An aspartate on one helix of the target, a DUF4287 domain-containing protein from Alphaproteobacteria, offers its negatively charged side chain as a hydrogen-bond acceptor. The binder, a 125-residue nanobody, lies against this helix and the residues around it.

Target sequence: MFAPPCDRIGNYAENRFDHGMTDAPIKGPASYFPSIEKKYGRPIADWQGIVRAHYPAKHMELVAILKSEHGLGHGHANAIVAHALAEDKV

Starting nanobody sequence: EVQLVESGGGVVQPGRSLRLSCAASGFRFRRYPMHWVRQAPGKGLEWIGNIMASGYKEYNPSLKSLVTISRDDSTNTLYLQMNSLRAEDTAIYYCARLPGLTPLAILSRGAGDYWGKGTLVTVSS

Predicted complex (target, then binder):
Amino acid sequence: MFAPPCDRIGNYAENRFDHGMTDAPIKGPASYFPSIEKKYGRPIADWQGIVRAHYPAKHMELVAILKSEHGLGHGHANAIVAHALAEDKV
Amino acid sequence: EVQLVESGGGVVQPGRSLRLSCAASGFRFRRYPMHWVRQAPGKGLEWIGNIMASGYKEYNPSLKSLVTISRDDSTNTLYLQMNSLRAEDTAIYYCARLPGLTPLAILSRGAGDYWGKGTLVTVSS
């Protein structure tokens, strides 16, 4: 449910369900995604498209591009890049 | 391999509209921002605009009132609608998958750039 409402439903980890114990919490880079969308006003899919369009640039260069050209903070840029690279390996 | 094939160009009278298509293959089209760029005879490349994976669009401010970019991810097709065409809109129109999102993206032609062969639009009375 990316396109419409990620920043509208607050914290995904904070959505109250009795079965939070049966679903693993968001871990790794994706745990940053709600705050990234809120802070920069752009869906994660769009940030990941930007990253992919810079391939074959490597992890450090991709992070630098997001920081220098798009003003992202380091942790947020790293989360976007790490997730995209991991997803695209398979 | 990445392939981009434009179509829909031709001769059109001033004041008319034209819709260009770009068929994409060899990559996950829905995951990438896509661009339209044109080159008038004897001129440099002019960025028209882009469309993001989400459908968000950005346009060259000088062309914004004349063009609309859209995408159909189910058919891997990018579109450019042009209205009220003028003689100065005569150009080769390219679709492209480029690094970056700004007009400066067209200056970085190199690794990671994928361009179609272009389609000629001639606006002539």

All structures and binding outcomes here come from a predictive model, and none is measured. Numbering is sequential along each chain and follows no antibody scheme.

At the start, the binder's CDR2 loop meets that aspartate, target Asp46, through Met52, Ala53 and Ser54. In CDR1, Arg31, Tyr32 and Pro33 cover target Gly49, Arg52 and Ala53. In CDR3, Pro99 rests on target His54, and Leu101 on target Ile50 and His70. Each trial makes one change to the working design, the best variant so far, and is ranked against it.

Trial 1 puts phenylalanine in place of Met52, a change that on its own appears neutral for predicted binding. Methionine lies against target Asp46 and Ile50, and the ring keeps both while reaching Arg42. Binder Tyr56 also meets Arg42, but binder Ala53 loses its backbone hydrogen bond to Asp46. The gains and the loss may cancel, and methionine stays.

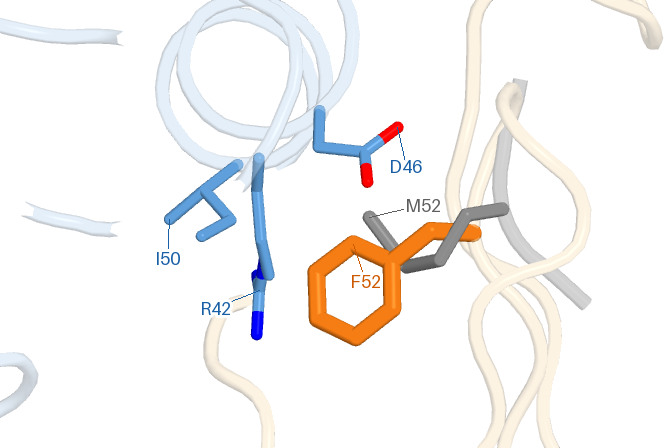
Phenylalanine (orange) in place of binder Met52 (gray), with target Arg42, Asp46 and Ile50 in blue. Only one of the repeated predictions is pictured each time, with dashes for its possible hydrogen bonds; the discussion ignores those that don't recur across predictions.

In trial 2, the binder bearing valine in place of Pro99 is predicted to underperform the working design. Proline sits against target His54, whereas the valine variant cannot be placed reliably on the target. Proline restricts the backbone, so it may help hold CDR3 in shape, and it is kept.

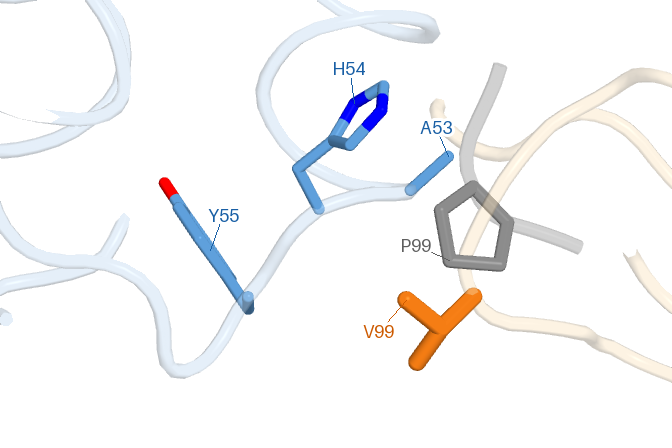
Valine in place of binder Pro99, with target Ala53, His54 and Tyr55.

With phenylalanine in place of Tyr32, in trial 3, the modelled binder plausibly binds about as well as before. The ring still touches target Arg52, although its contact with target Ala53 goes, as does that between binder Leu101 and target His70. The hydroxyl seems dispensable, but removing it brings no advantage, so tyrosine remains.

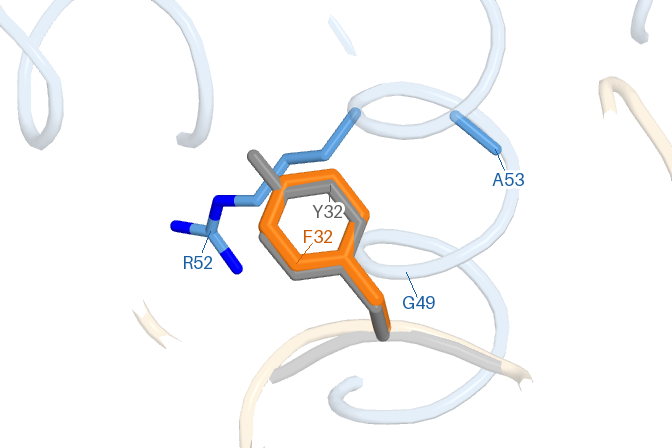
Phenylalanine in place of binder Tyr32, with target Gly49, Arg52 and Ala53.

If tyrosine is built in place of Leu98, as in trial 4, the target is expected to find the binder a looser partner. This CDR3 leucine only grazes target Ala53, and the variant has no dependable bound arrangement. Contacts say little here, though a bulky ring might disturb the base of the loop. Leucine stays.

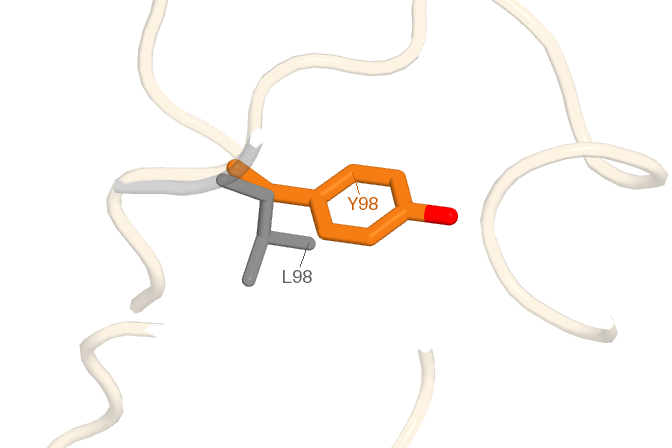
Tyrosine in place of binder Leu98, with no target residue near enough to be drawn.

Here is what asparagine in place of Tyr32 does in trial 5: it lowers predicted affinity. Tyrosine spreads across target Arg52 and Ala53, while asparagine leaves the model unsure where the binder sits. Since phenylalanine is tolerated, the likely shortfall is the broad aromatic face, which a short amide cannot supply. The change is dropped.

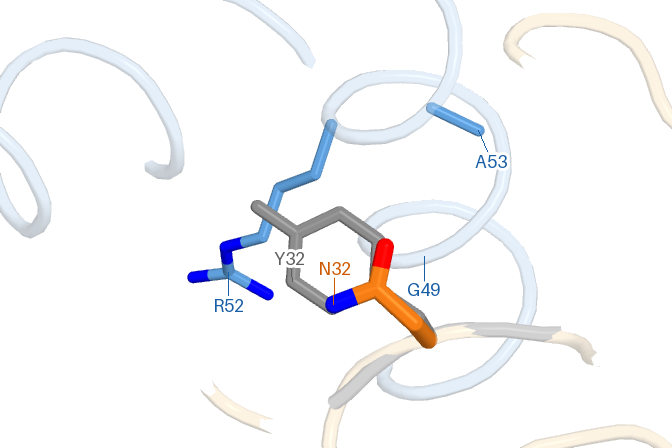
Asparagine in place of binder Tyr32, laid onto the earlier design's pose, with target Gly49, Arg52 and Ala53.

Taken alone, arginine in place of Ser54 appears to disfavor binding in the prediction for trial 6. Serine hydrogen-bonds to target Asp46 through both backbone and side chain, and no convincing complex emerges with arginine. A positive charge beside an aspartate looks attractive, but the long side chain probably cannot reproduce this close geometry. Serine is retained.

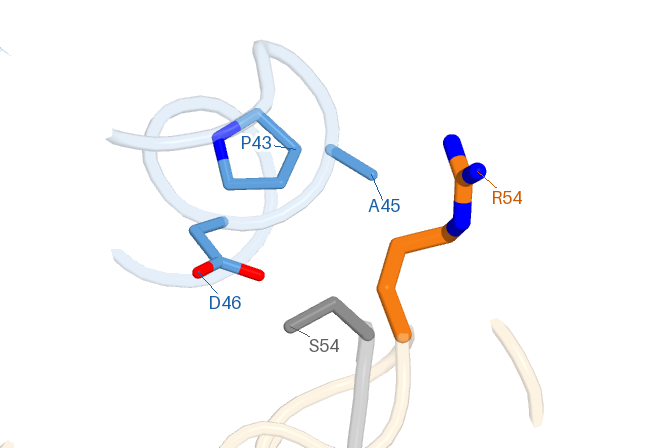
Arginine in place of binder Ser54, with target Pro43, Ala45 and Asp46.

In trial 7, the binder bearing leucine in place of Met52 outperforms the working design in the model. The side chain stays against target Asp46 and exchanges Ile50 for Arg42. Phenylalanine also reaches Arg42, so that contact alone is an unlikely explanation. Leucine is less flexible than methionine and smaller than phenylalanine, and may fit without straining the neighboring hydrogen bonds. Leu52 enters the working design.

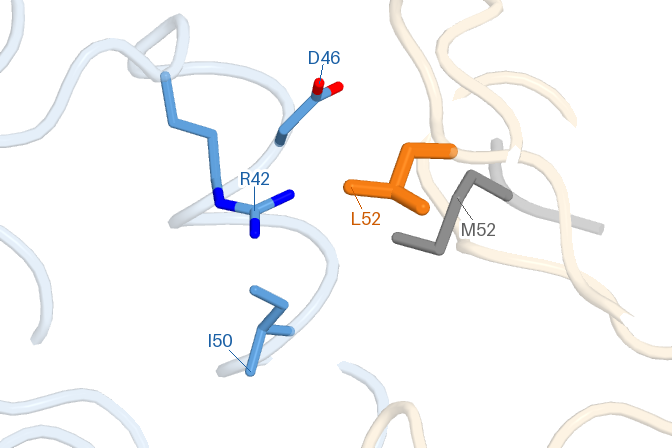
Leucine in place of binder Met52, with target Arg42, Asp46 and Ile50.

With serine in place of Gly112, in trial 8, the modelled binder plausibly binds better. This CDR3 glycine only brushes target Ala53 and Tyr55, whereas serine forms a hydrogen bond to the backbone of Tyr55. Backbone groups just past the end of a helix often lack partners, which may be why a small hydroxyl suits the spot. Ser112 is carried forward.

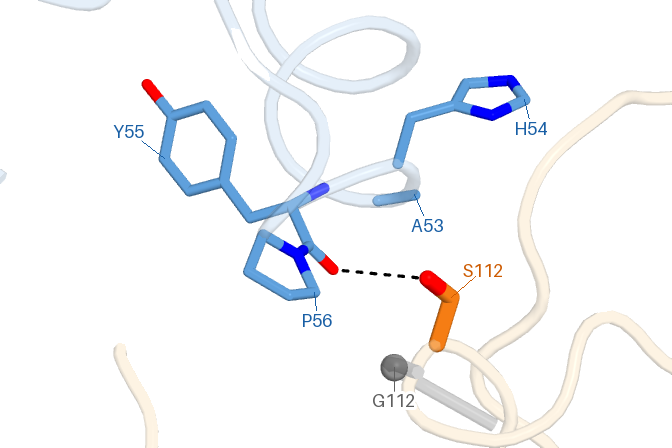
Serine in place of binder Gly112, with target Ala53, His54, Tyr55 and Pro56.

Given serine in place of Asp113 in trial 9, the binder is expected to be a tighter partner for the target. Neither residue makes lasting contact with the target, but nearby binder Ala111 now settles against target Pro56. The effect seems indirect, perhaps an adjustment of CDR3 once the charge is gone. Ser113 joins the working design.

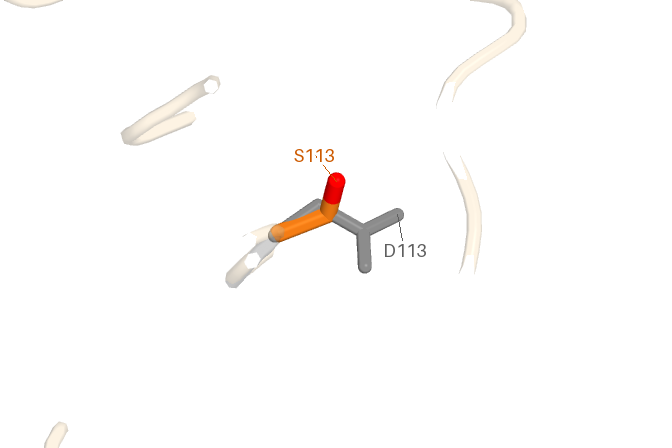
Serine in place of binder Asp113, with the old binder laid onto the new pose and no target residue near enough to be drawn.

In trial 10, leucine in place of Tyr59 leaves predicted affinity about where it is. This CDR2 position has no persistent contact with the target with either side chain, so there is probably little to gain or lose. The working design keeps tyrosine.

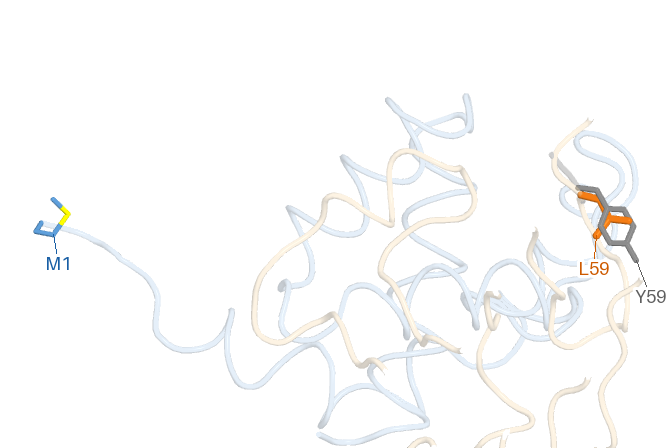
Leucine in place of binder Tyr59, with target Met1.

Trial 11 puts lysine in place of Ser112, which by itself appears to disfavor modelled binding strongly. In the working design, serine now hydrogen-bonds to the backbone of both target His54 and Tyr55. Lysine trades these bonds for a salt bridge with target Glu61, and binder Ala111 comes away from target Pro56. A charge pair on a long, flexible side chain seems poor compensation for that close fit, so serine stays.

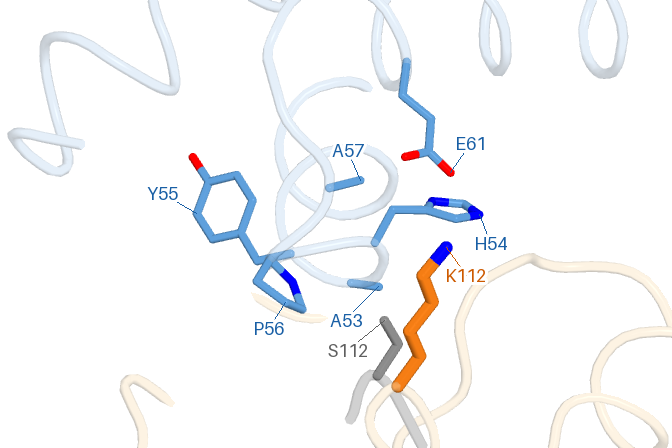
Lysine in place of binder Ser112, with target His54, Tyr55, Pro56 and Glu61.

In trial 12, the binder bearing threonine in place of Tyr32 is predicted to fall far below the working design. Where tyrosine covers target Arg52 and Ala53, threonine yields no trustworthy placement of the binder. Like asparagine, it is presumably too small to stand in for the ring, and it is set aside.

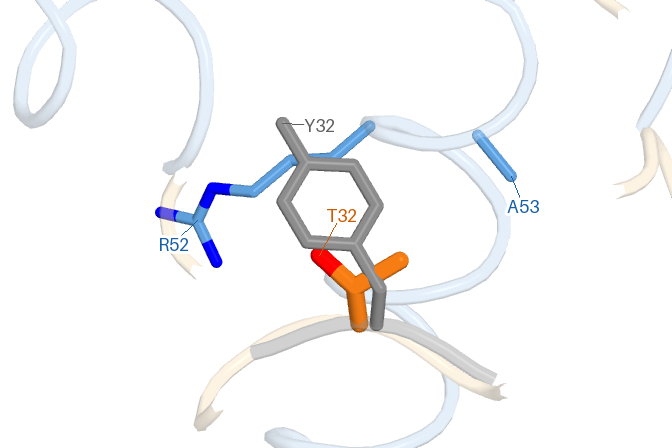
Threonine in place of binder Tyr32, with target Arg52 and Ala53.

With leucine in place of Arg31, in trial 13, the binder plausibly binds better, according to the model. Arginine forms a salt bridge with target Asp88, but it also presses on target Arg52, bringing like charges together. Leucine keeps the packing against Arg52 without the charge. Relief of that repulsion seems to outweigh losing both the salt bridge and the contact of binder Ala53 with target Ala45. Leu31 is carried forward.

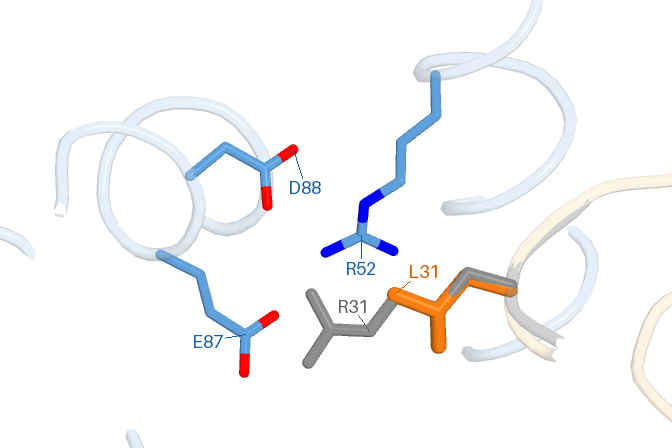
Leucine in place of binder Arg31, with target Arg52, Glu87 and Asp88.

If methionine goes in place of Ala111, as in trial 14, the target is expected to find the binder much the same partner. Alanine touches target Pro56, while methionine finds no stable contact. That this costs so little suggests the Pro56 contact is not the whole reason for the gain with Ser113. Alanine remains.

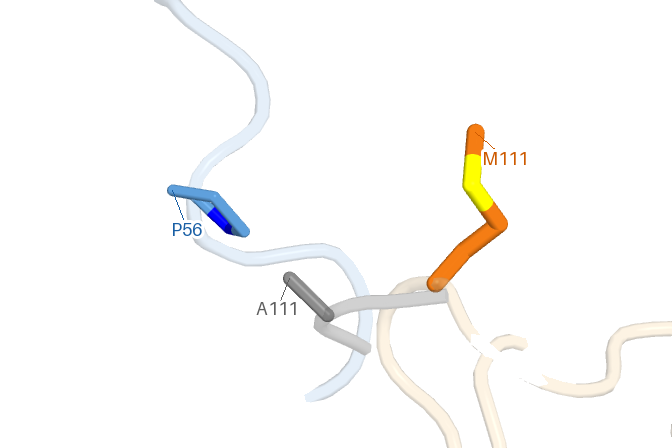
Methionine in place of binder Ala111, with target Pro56.

Here is what glutamine in place of Tyr32 does in trial 15: it sharply lowers predicted affinity. Tyrosine's seat on target Arg52 and Ala53 gives way to an uncertain complex. Glutamine is longer than asparagine or threonine, yet reach apparently cannot replace a flat ring. Tyrosine is kept.

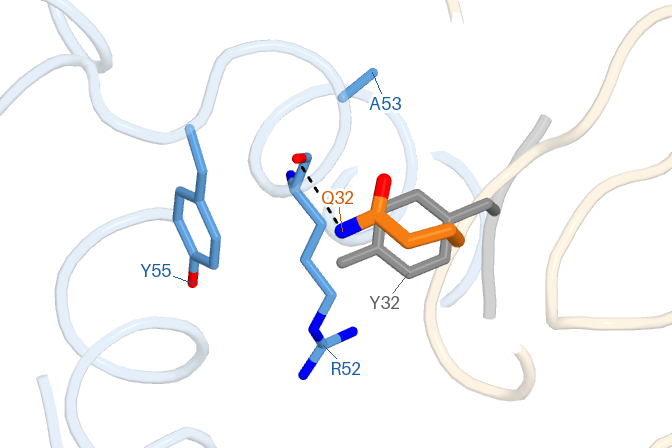
Glutamine in place of binder Tyr32, with target Arg52, Ala53 and Tyr55.

Taken on its own in trial 16, tyrosine in place of Ser54 appears to weigh heavily against predicted binding. Serine's hydrogen bonds to target Asp46 have no clear counterpart, because the variant cannot be positioned with confidence. Tyrosine also has a hydroxyl, but carries it at the far end of a ring that probably crowds the helix. Serine stays.

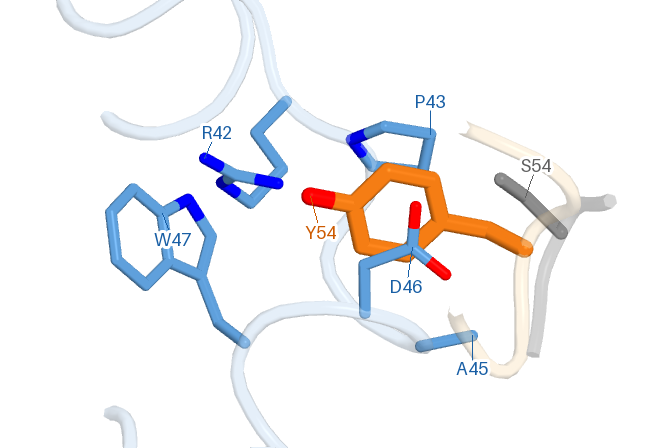
Tyrosine in place of binder Ser54, laid onto the earlier design's pose, with target Arg42, Pro43, Ala45, Asp46 and Trp47.

In trial 17, the binder bearing arginine in place of Ser54, now alongside the changes kept since trial 6, is predicted to underperform the working design by a wide margin. Again the serine that pairs with target Asp46 is gone, and no reliable complex results. Gains elsewhere evidently do not make room for a large residue here, and the change is rejected.

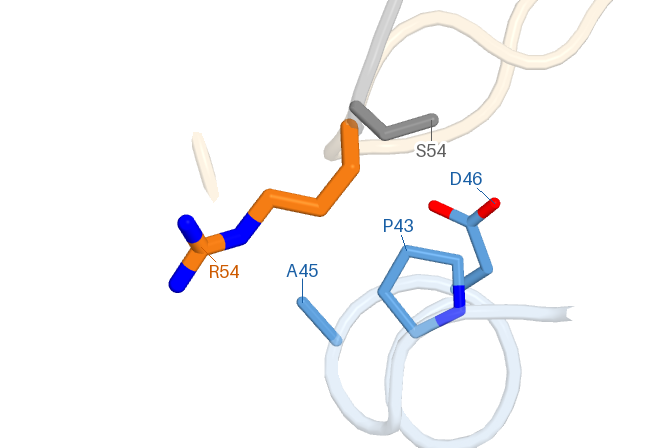
Arginine in place of binder Ser54, with target Pro43, Ala45 and Asp46.

With threonine in place of Gly100, in trial 18, the modelled binder plausibly binds far worse. Glycine skims target His54, and threonine lightly touches both His54 and Glu69. Binder Pro99 gains a backbone hydrogen bond to His54, while binder Pro33 loses a contact with target Ala53. These small differences do not explain so large a drop, though the loop may need a backbone shape that glycine adopts more easily. Glycine is retained.

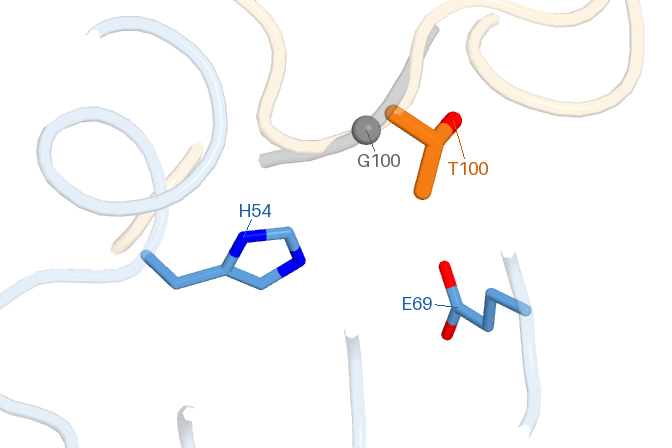
Threonine in place of binder Gly100, with target His54 and Glu69.

If isoleucine is built in place of Leu31, as in trial 19, the target is expected to find the binder a much looser partner. Both isomers lie against target Arg52, but with isoleucine the binder shifts on the target. Branching next to the backbone may fit CDR1 poorly, which suggests that shape matters here as well as the absence of charge. Leucine stays.

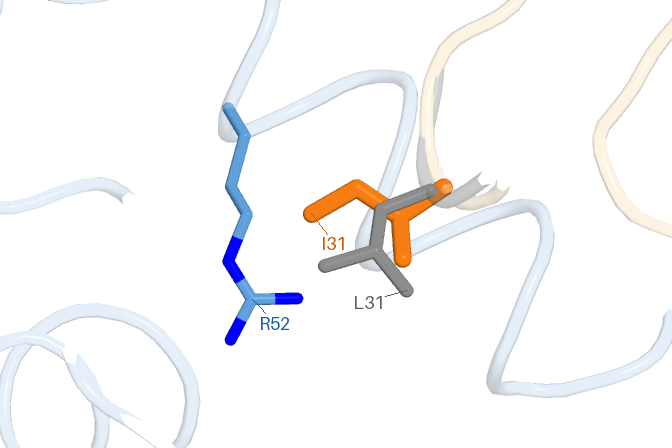
Isoleucine in place of binder Leu31, with the old binder laid onto the new pose, beside target Arg52.

The best design of the series is the one from trial 13, with leucine in place of both Arg31 and Met52, and serine in place of both Gly112 and Asp113. It ranks far above the start in predicted binding, and its interface is modelled with confidence.

Final nanobody sequence: EVQLVESGGGVVQPGRSLRLSCAASGFRFRLYPMHWVRQAPGKGLEWIGNILASGYKEYNPSLKSLVTISRDDSTNTLYLQMNSLRAEDTAIYYCARLPGLTPLAILSRGASSYWGKGTLVTVSS

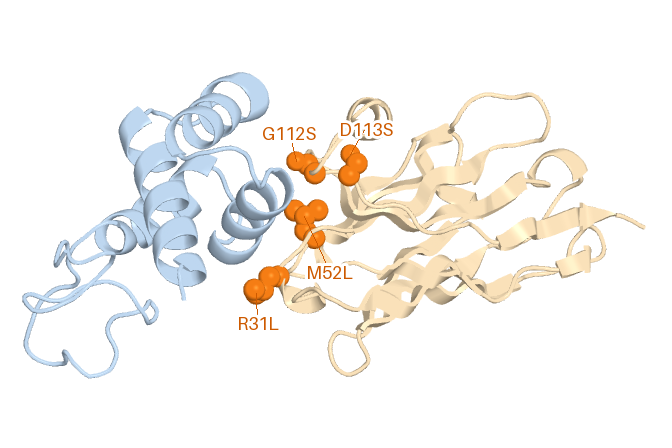
The whole final complex, with the target in pale blue, the binder in pale orange and the side chains that differ from the start as orange spheres.

Against this target, the predictions favor small hydrogen-bonding residues at both ends of the site, with close packing in between. At one end, binder Ser54 and the backbone of binder Ala53 hold target Asp46, while Leu52 lies against target Arg42 and Asp46. At the other, binder Ser112 bonds to the backbone of target His54 and Tyr55, and serine is preferred to aspartate at neighboring position 113.

In the middle, target Arg52 is best met by leucine at binder position 31 and an aromatic ring, tyrosine or phenylalanine, at 32. Binder Pro33 covers target Gly49 and Ala53, and the CDR3 stretch of Pro99, Gly100 and Leu101 fits against target His54, Ile50 and His70. Binder Arg28 forms a salt bridge with target Asp88 despite lying near target Arg52, though it is untested, as are Pro33 and Leu101.

The predictions disfavor large side chains at binder position 54, lysine at 112 even with its salt bridge, and polar residues without a ring at 32. They also count against arginine or isoleucine at 31, tyrosine at 98, valine at 99 and threonine at 100, while the changes tried at 59 and 111 make little difference. On this surface, modelled binding appears to gain more from a close fit than from pairing opposite charges.